# Fitting a helical minibinder to 8-oxo-dGTP diphosphatase

The surface this binder covers is a largely hydrophobic stretch of β-strands, bordered by loops and by helices that carry glutamates. It belongs to a bacterial 8-oxo-dGTP diphosphatase, and the 68-residue minibinder lays two helices across it. All structures and binding outcomes here come from computation, not measurement.

Target sequence: MKLVLVAAVALIRDQRVLLAQRPAGKSLAGLWEFPGGKLEAGESPEQALIREMEEELGIRATPDALTPLAFASHSYPDFHLLMPLYACRKWDGTPQGREGQAIEWAGINDLDNYPMPPADLPLITPLRQELSGNFIS

Starting binder: RSGLTRRERRAMQREAARVWREYVLGAARANERHERDPGADREFRAELQGYIDLMRAHRLNVLIPLRQ

This is the structural model for those sequences.
């Protein structure tokens, strides 16, 4: 069995979360997902996210701004995906889709309007709880 | 009297972050070993499941409500 490790981030502002749309020419094109990427050799999940947030969105954050929120663990026929999701409420800069991806701030009541990969769907309930029930930072 | 103070919640979040980092890196190292020696697939699957179970056990710490 092959393992794929992806770190993902829920950027949270004003009870909204940032979603990014997969660009044309990639698998699952058009679906919306949390920003993030595969861990490189020797990276912690937080280090991977700090790198990917700058590369994909042009923002900077410190690792202590990243808090575990949920994780996806999903078996595909050819590999197993393990994807920890972190909440982040503090960063420098303004997110921009620097790799050609569309980005949108989704509200708690609008999340169902964004088609997402099946592996990401179990993350939505914990995310809604974070957005509505744990408002206090 | 259930729930956490803000300080207690932050401390638990920091501990969960430390534990998740440890277990994700552990899974990454196990995967690297498995790629070099794929003959022990059952042991790898069991080791990976152990990390997943430990991460699940620590997820609930970030959802404990604050004390009123």
């Amino acid at each position: 069995m092959k393992l794929v490790l992806v770190a993902a981030v829920a950027l949270i502002r004003d009870q909204r979360v940032l979603l990014a749309q997969r660009p044309a020419g990639k698998s699952l094109a058009g679906l919306w997902e949390f920003p993030g990427g595969k861990l490189e050799a020797g990276e912690s999940p937080e280090q991977a996210l700090i790198r990917e947030m700058e590369e994909e969105l042009g923002i900077r954050a410190t690792p202590d701004a990243l808090t575990p929120l949920a994780f996806a663990s999903h078996s595909y026929p050819d590999f197993h995906l393990l994807m920890p999701l972190y909440a982040c409420r503090k960063w420098d800069g303004t997110p921009q889709g620097r790799e050609g991806q569309a980005i949108e701030w989704a509200g708690i009541n609008d999340l169902d309007n964004y088609p997402m990969p099946p592996a990401d769907l179990p993350l939505i309930t914990p995310l809604r709880q974070e957005l509505s029930g744990n408002f206090i930072s | 009297r259930s729930g956490l103070t803000r300080r207690e919640r932050r401390a638990m979040q920091r501990e969960a972050a430390r534990v998740w980092r440890e277990y994700v890196l552990g899974a990454a190292r196990a995967n690297e070993r498995h790629e070099r020696d794929p003959g022990a697939d059952r042991e790898f699957r069991a080791e990976l499941q152990g990390y997943i179970d430990l991460m699940r056990a620590h997820r609930l710490n970030v959802l404990i409500p604050l004390r009123q």

At the start, the binder's first helix sets Trp20 against target Pro68, Ala70, Phe71 and Pro84, and pairs Arg21 with target Glu46. Its second helix runs from target Met1 past target Phe71. Each mutation is made in the binder and judged against the running best, initially the starting design.

## 1. Ala27Val

What happens when Ala27, in the first helix, becomes a branched valine?

Prediction: The mutation is expected to help. Alanine only grazes target Leu3 and Leu5, whereas valine rests against target Leu5 and Leu82, probably filling spare hydrophobic space. Binder Trp20 also reaches target Tyr86, and binder Ile52 trades target Ser73 for Leu82, although binder Asn31 loses its hydrogen bond to the target Leu3 backbone. This mutant becomes the running best.

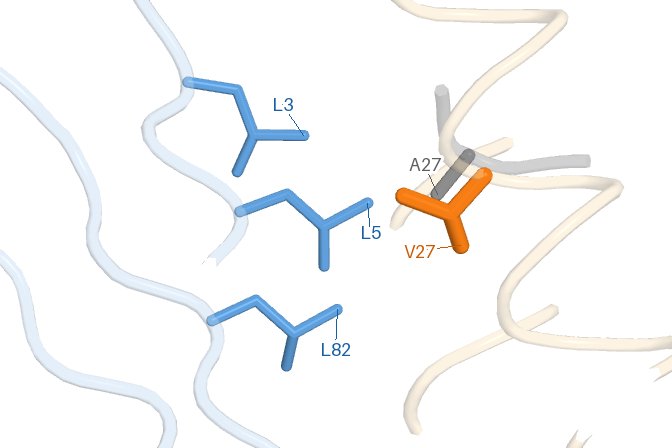
Ala27Val is shown with the old side chain in gray, the new one in orange, and target Leu3, Leu5 and Leu82 in blue. In every panel, a dashed line is a polar contact in that particular model; a bond that most other predictions lack is treated as absent in the text.

## 2. Ile52Tyr

How does tyrosine fare in place of Ile52, in the second helix?

Prediction: It is expected to hurt badly. Isoleucine touches target Phe71 and Leu82, but tyrosine finds no lasting partner. The binder shifts, bringing its Tyr23 and Val62 onto target Phe71 and pulling its Val27 off target Leu82. The ring may be too bulky for this space.

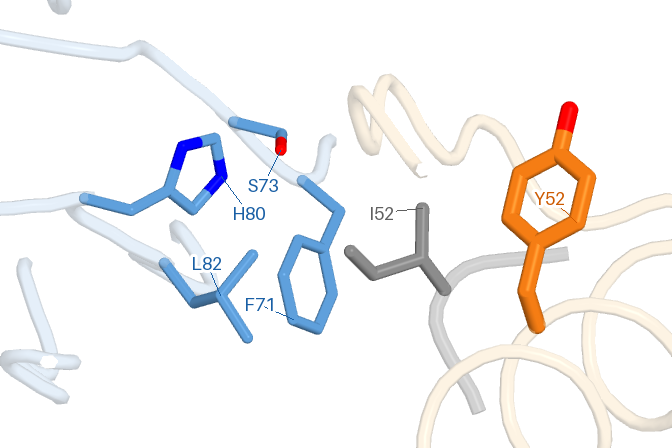
Ile52Tyr appears with target Phe71, Ser73, His80 and Leu82.

## 3. Asp41Tyr

What if Asp41, early in the second helix, becomes aromatic?

Prediction: This is expected to hurt greatly. Aspartate lies against target Met1 and hydrogen-bonds to its backbone. With tyrosine, the binder cannot be placed reliably, so loss of that polar anchor is only a plausible explanation.

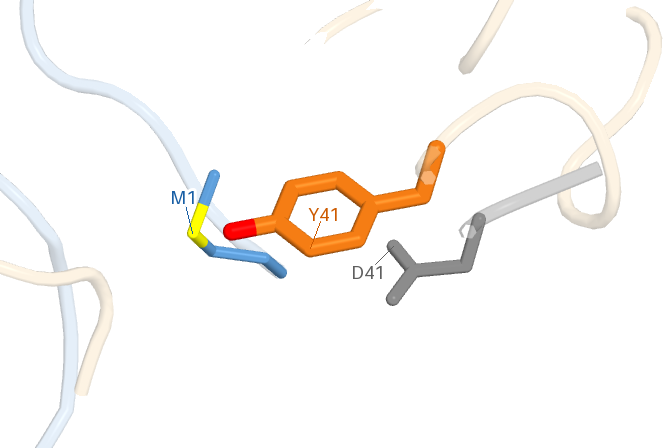
Asp41Tyr is laid onto the earlier design's pose beside target Met1.

## 4. Val27Phe

What does a larger hydrophobic side chain do at binder position 27?

Prediction: Phenylalanine is expected to hurt severely. It keeps valine's contacts with target Leu5 and Leu82 and adds target Leu3, whose backbone again hydrogen-bonds to binder Asn31. These contacts do not explain the setback, though the ring may crowd a space that suits valine.

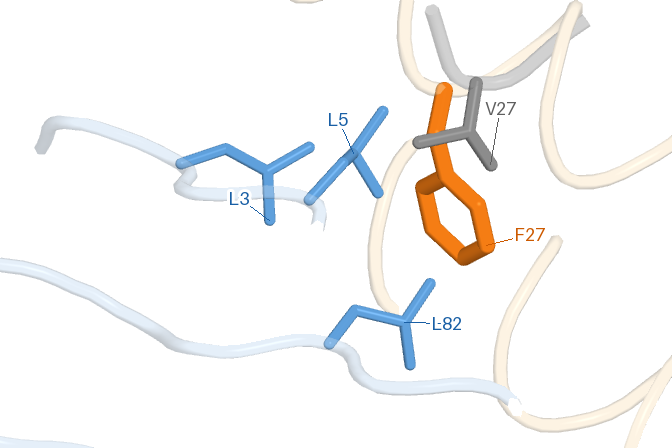
Val27Phe is drawn among target Leu3, Leu5 and Leu82.

## 5. Asp41Arg

What follows from reversing the charge at binder position 41?

Prediction: The reversal is expected to hurt a great deal. Aspartate holds the backbone of target Met1, while the arginine mutant has no dependable modelled arrangement. A long, positive side chain is presumably a poor substitute for the carboxylate.

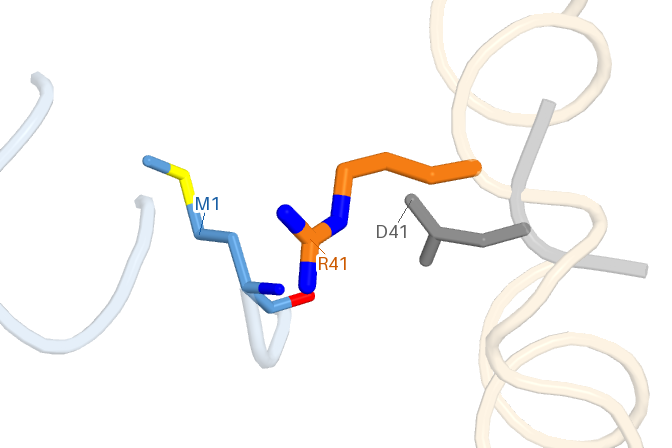
Asp41Arg is shown next to target Met1.

## 6. Asn31Leu

How does the first helix respond when polar Asn31 becomes leucine?

Prediction: The swap is expected to hurt sharply. Asparagine sits against target Leu3, which might seem a natural partner for leucine, yet the mutant's position on the target becomes uncertain. The amide may matter in ways that this contact does not reveal.

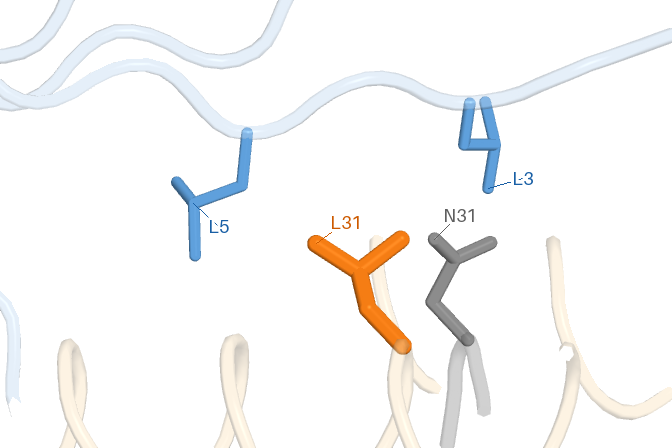
Asn31Leu appears alongside target Leu3 and Leu5.

## 7. Arg56Gln

What happens when Arg56, in the second helix, becomes neutral glutamine?

Prediction: Little change is expected. The binder shifts, but glutamine leans on target Phe71 as arginine does, suggesting that this contact needs no positive charge. The running best keeps arginine.

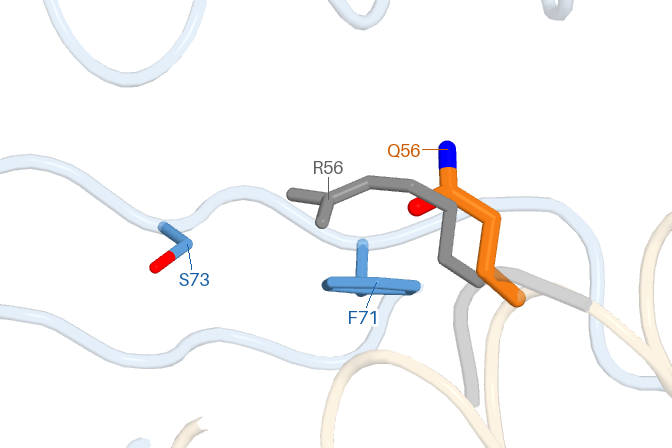
Arg56Gln is drawn with target Phe71 and Ser73.

## 8. Arg1Met

What does methionine do in the loop that begins the binder?

Prediction: It is expected neither to help nor to hurt. Neither side chain steadily touches the target. Elsewhere, binder Leu63 meets target Gln129 and binder Trp20 leaves target Tyr86, with no evident net effect. The mutation is not kept.

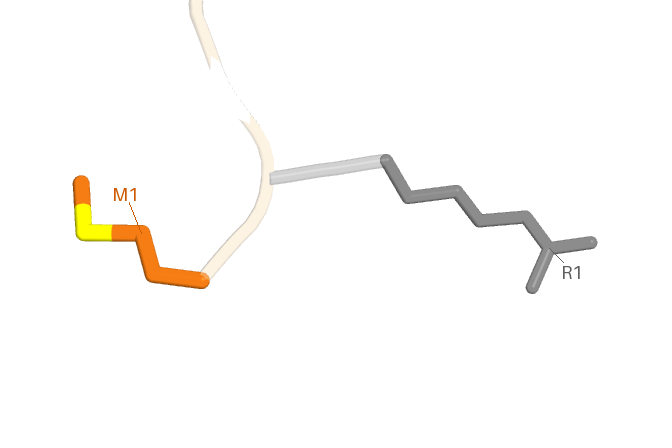
Arg1Met is shown with the old binder laid onto the new pose and no target residue near enough to draw.

## 9. Asn31Asp

What if the amide of binder Asn31 becomes a carboxylate?

Prediction: This mutation is expected to hurt heavily. Asparagine contacts target Leu3, but aspartate, despite its similar shape, leaves the binder without a credible placement. A charge may be costly beside this hydrophobic patch, and the leucine mutant suggests that neutrality alone is not enough.

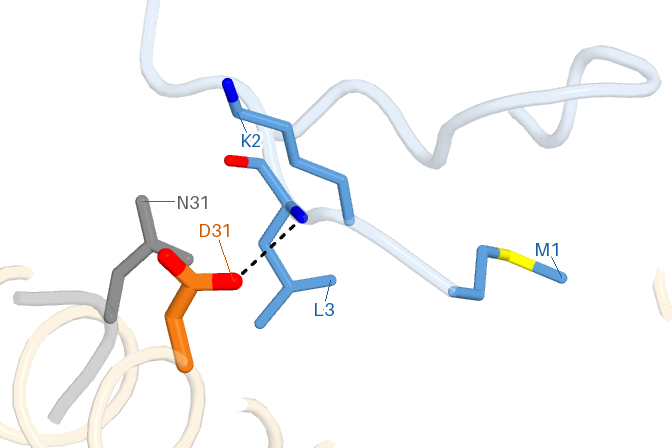
Asn31Asp is seen with target Met1, Lys2 and Leu3.

## 10. Ala17Arg

How does a long arginine compare with Ala17, in the first helix?

Prediction: Binding is expected to stay about the same. Alanine touches target Pro68. Arginine keeps that contact, reaches target Asp64 and Leu66, and hydrogen-bonds to target Thr67 and the Asp64 backbone, while binder Trp20 loses target Tyr86. The cost of ordering a flexible side chain may cancel the gains. Alanine stays.

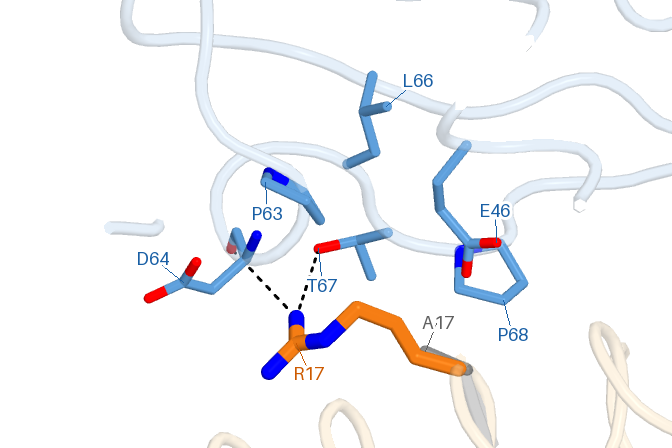
Ala17Arg is shown with target residues including Asp64, Leu66, Thr67 and Pro68.

## 11. Asp41Glu

What comes of lengthening binder Asp41 by one carbon?

Prediction: The mutation is expected to be neutral. Like aspartate, glutamate rests on target Met1 and hydrogen-bonds to its backbone. Set beside tyrosine and arginine, this suggests that the acidic group matters more than its exact reach. The running best retains aspartate.

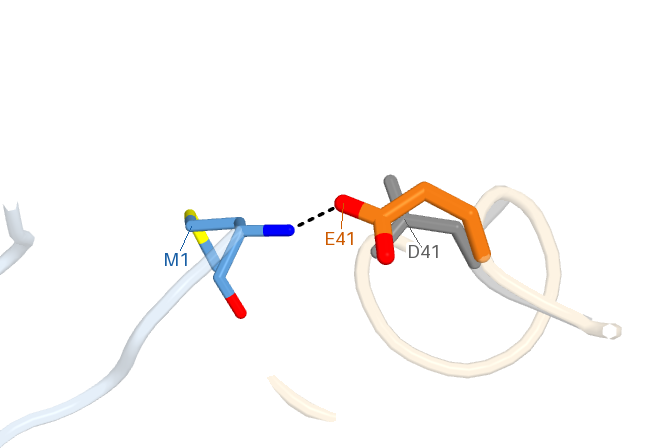
Asp41Glu is drawn beside target Met1.

## 12. Asn31Tyr

How does a ring bearing a hydroxyl fare at binder position 31?

Prediction: Tyrosine is expected to hurt greatly. It keeps the contact with target Leu3, adds target His80 and Leu82, and hydrogen-bonds to that histidine. However, the binder shifts, its Asp41 loses the hydrogen bond to target Met1, and its Phe44 leaves that same residue. The local gains seem to come at the expense of a neighboring anchor.

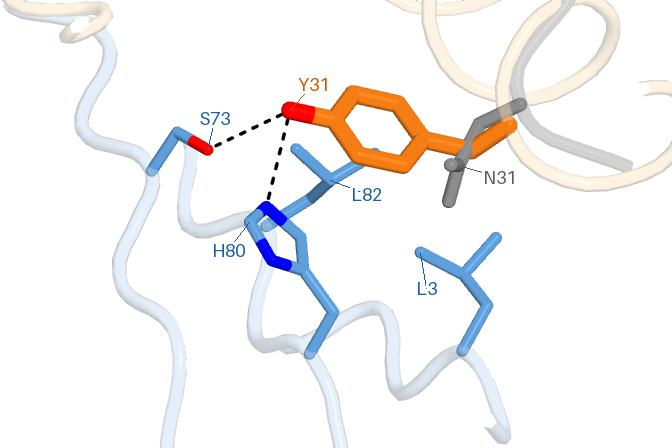
Asn31Tyr appears with target Leu3, Ser73, His80 and Leu82, with the old binder laid onto the new pose.

## 13. Arg45Pro

What happens when proline replaces Arg45, within the second helix?

Prediction: The replacement is expected to hurt badly. Arginine lies against target Met1, whereas the mutant yields no trustworthy complex. Proline lacks the backbone hydrogen that helical bonding needs, so it probably distorts this segment.

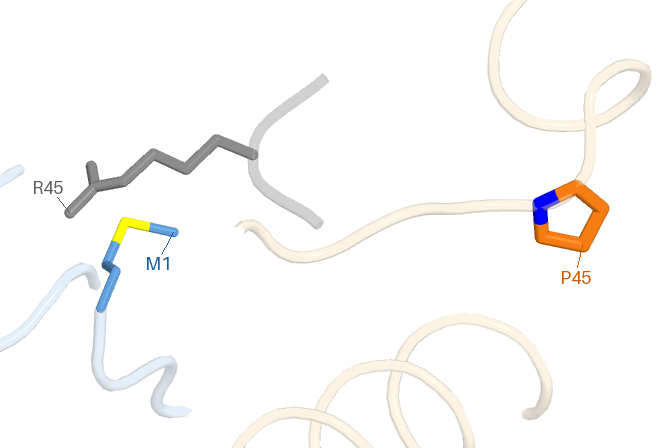
Arg45Pro is overlaid on the earlier design's pose near target Met1.

## 14. Ala28Leu

What does leucine do in place of Ala28, in the first helix?

Prediction: It is expected to hurt. Alanine only brushes target Leu5, and leucine makes fuller contact, so the contacts do not account for the result. Perhaps a branched, nonpolar side chain is awkward this near the target's acidic rim.

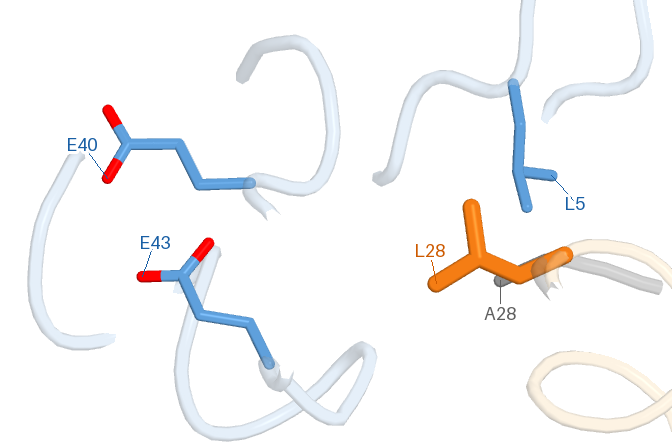
Ala28Leu is shown with target Leu5, Glu40 and Glu43.

## 15. Ala28Gln

What does glutamine do at the same binder position?

Prediction: No appreciable difference is expected. Glutamine also settles against target Leu5, binder Asn31 regains its hydrogen bond to target Leu3, and binder Arg9 and Leu25 reach target Phe135 and Pro45, respectively. A polar tip may suit this edge better than leucine does, but alanine remains in the running best.

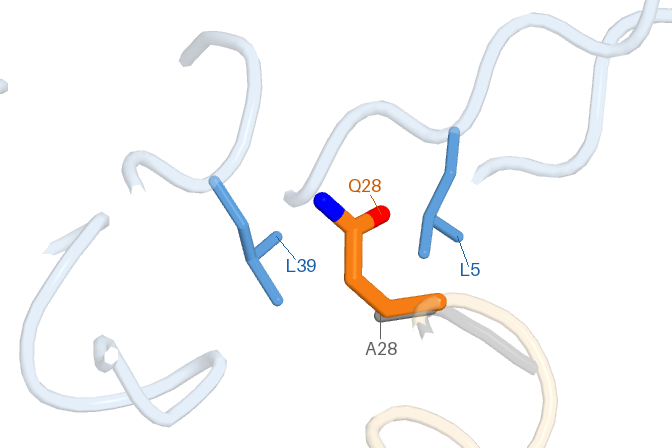
Ala28Gln appears beside target Leu5 and Leu39.

## 16. Met55Arg

What if Met55, in the second helix, becomes a charged arginine?

Prediction: The change is expected to hurt severely. Methionine lies against the ring of target Phe71, and with arginine the binder has no well-defined position. Burying a charge on this hydrophobic surface is a likely cause.

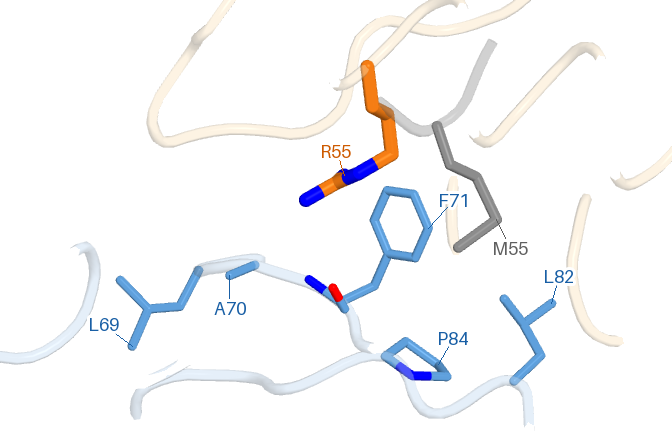
Arg55 of Met55Arg is laid onto the earlier design's pose with target Leu69, Ala70, Phe71, Leu82 and Pro84.

## 17. Glu32Asp

What follows from shortening Glu32, in the first helix?

Prediction: Expected binding is essentially unchanged. Glutamate only skims target Ala41, and aspartate makes no persistent contact, so the position seems peripheral. Glutamate is retained.

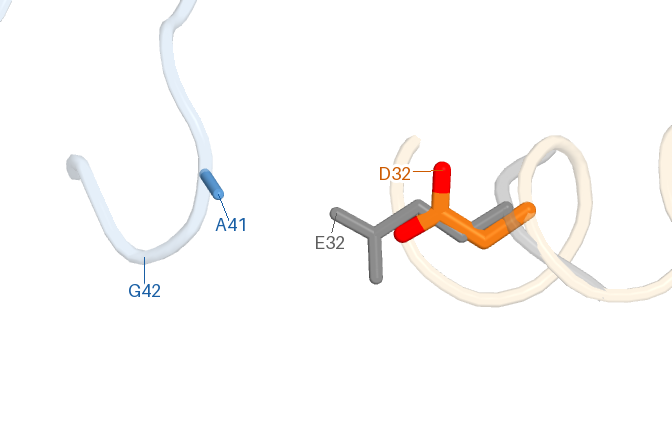
Glu32Asp is drawn with target Ala41 and Gly42.

## 18. Arg9Asp

How does a charge reversal at Arg9, early in the first helix, play out?

Prediction: It is expected to make little difference. Arginine forms a salt bridge with target Glu130, while aspartate has no stable partner, and binder Trp20 also loses target Tyr86. The bridge may be worth little because water competes for both charges. This mutation is not carried forward.

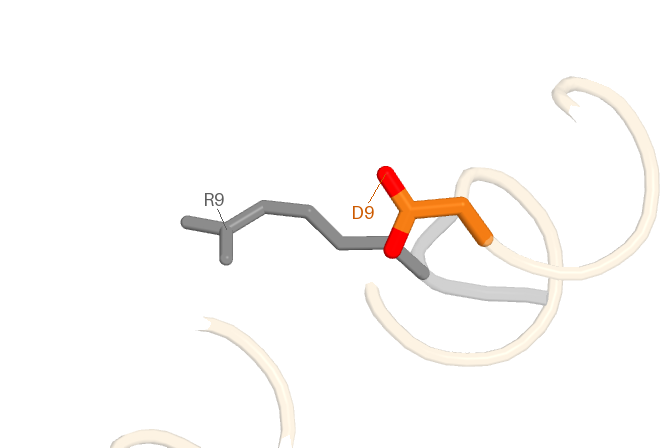
Arg9Asp is shown with the old binder overlaid on the new pose and no target residue within drawing range.

## 19. Arg59Ala

What happens when Arg59, in the second helix, is trimmed to alanine?

Prediction: The mutation is expected to help greatly. Arginine touches target Ala70, whereas alanine has no lasting contact. The gains lie elsewhere: binder Arg67 settles on target Leu69 and forms a salt bridge with target Glu130, and binder Leu25 meets target Pro45. Binder Gln13 and Ile52 give up target Thr67 and Leu82, respectively. Removing a bulky, charged side chain may let the end of the helix seat more comfortably. This mutant becomes the running best.

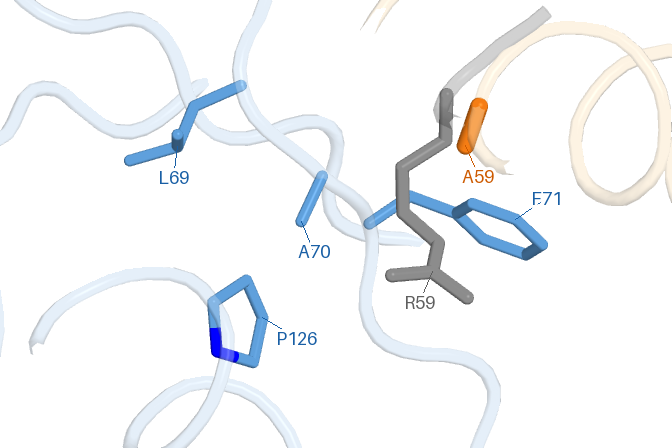
Arg59Ala appears with target Leu69, Ala70, Phe71 and Pro126.

## What this target wants from a binder

The best design overall is Ala27Val/Arg59Ala, which has a confidently modelled interface and is predicted to bind far better than the start.

Final binder: RSGLTRRERRAMQREAARVWREYVLGVARANERHERDPGADREFRAELQGYIDLMRAHALNVLIPLRQ

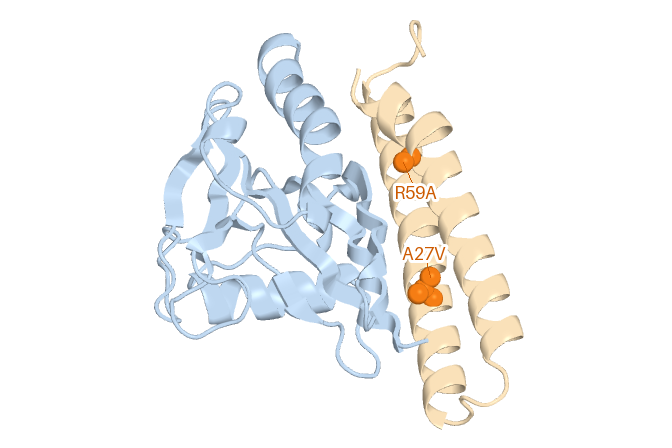
The final complex shows the target in pale blue, the binder in pale orange and the Ala27Val/Arg59Ala side chains as orange spheres.

The predictions favor a hydrophobic center with carefully sized side chains. Binder Trp20 and Val24 cover the area around target Pro84, though neither is varied here. Binder Val27 fits target Leu5 and Leu82, while binder Ile52 and Met55 meet target Phe71.

At one end, they favor an acidic residue at binder position 41 for the target Met1 backbone, and asparagine at binder position 31 beside target Leu3. At the other, they favor a small residue at binder position 59, with binder Arg67 reaching target Leu69 and Glu130. Binder positions 1, 9, 17, 32 and 56 tolerate the mutations tried.

In the binder, the predictions argue against aromatic rings at 27, 31, 41 and 52, arginine at 41 and 55, leucine at 28 and 31, aspartate at 31, and proline at 45. They reward the fit of both helices as a whole more than extra contacts made by any one side chain.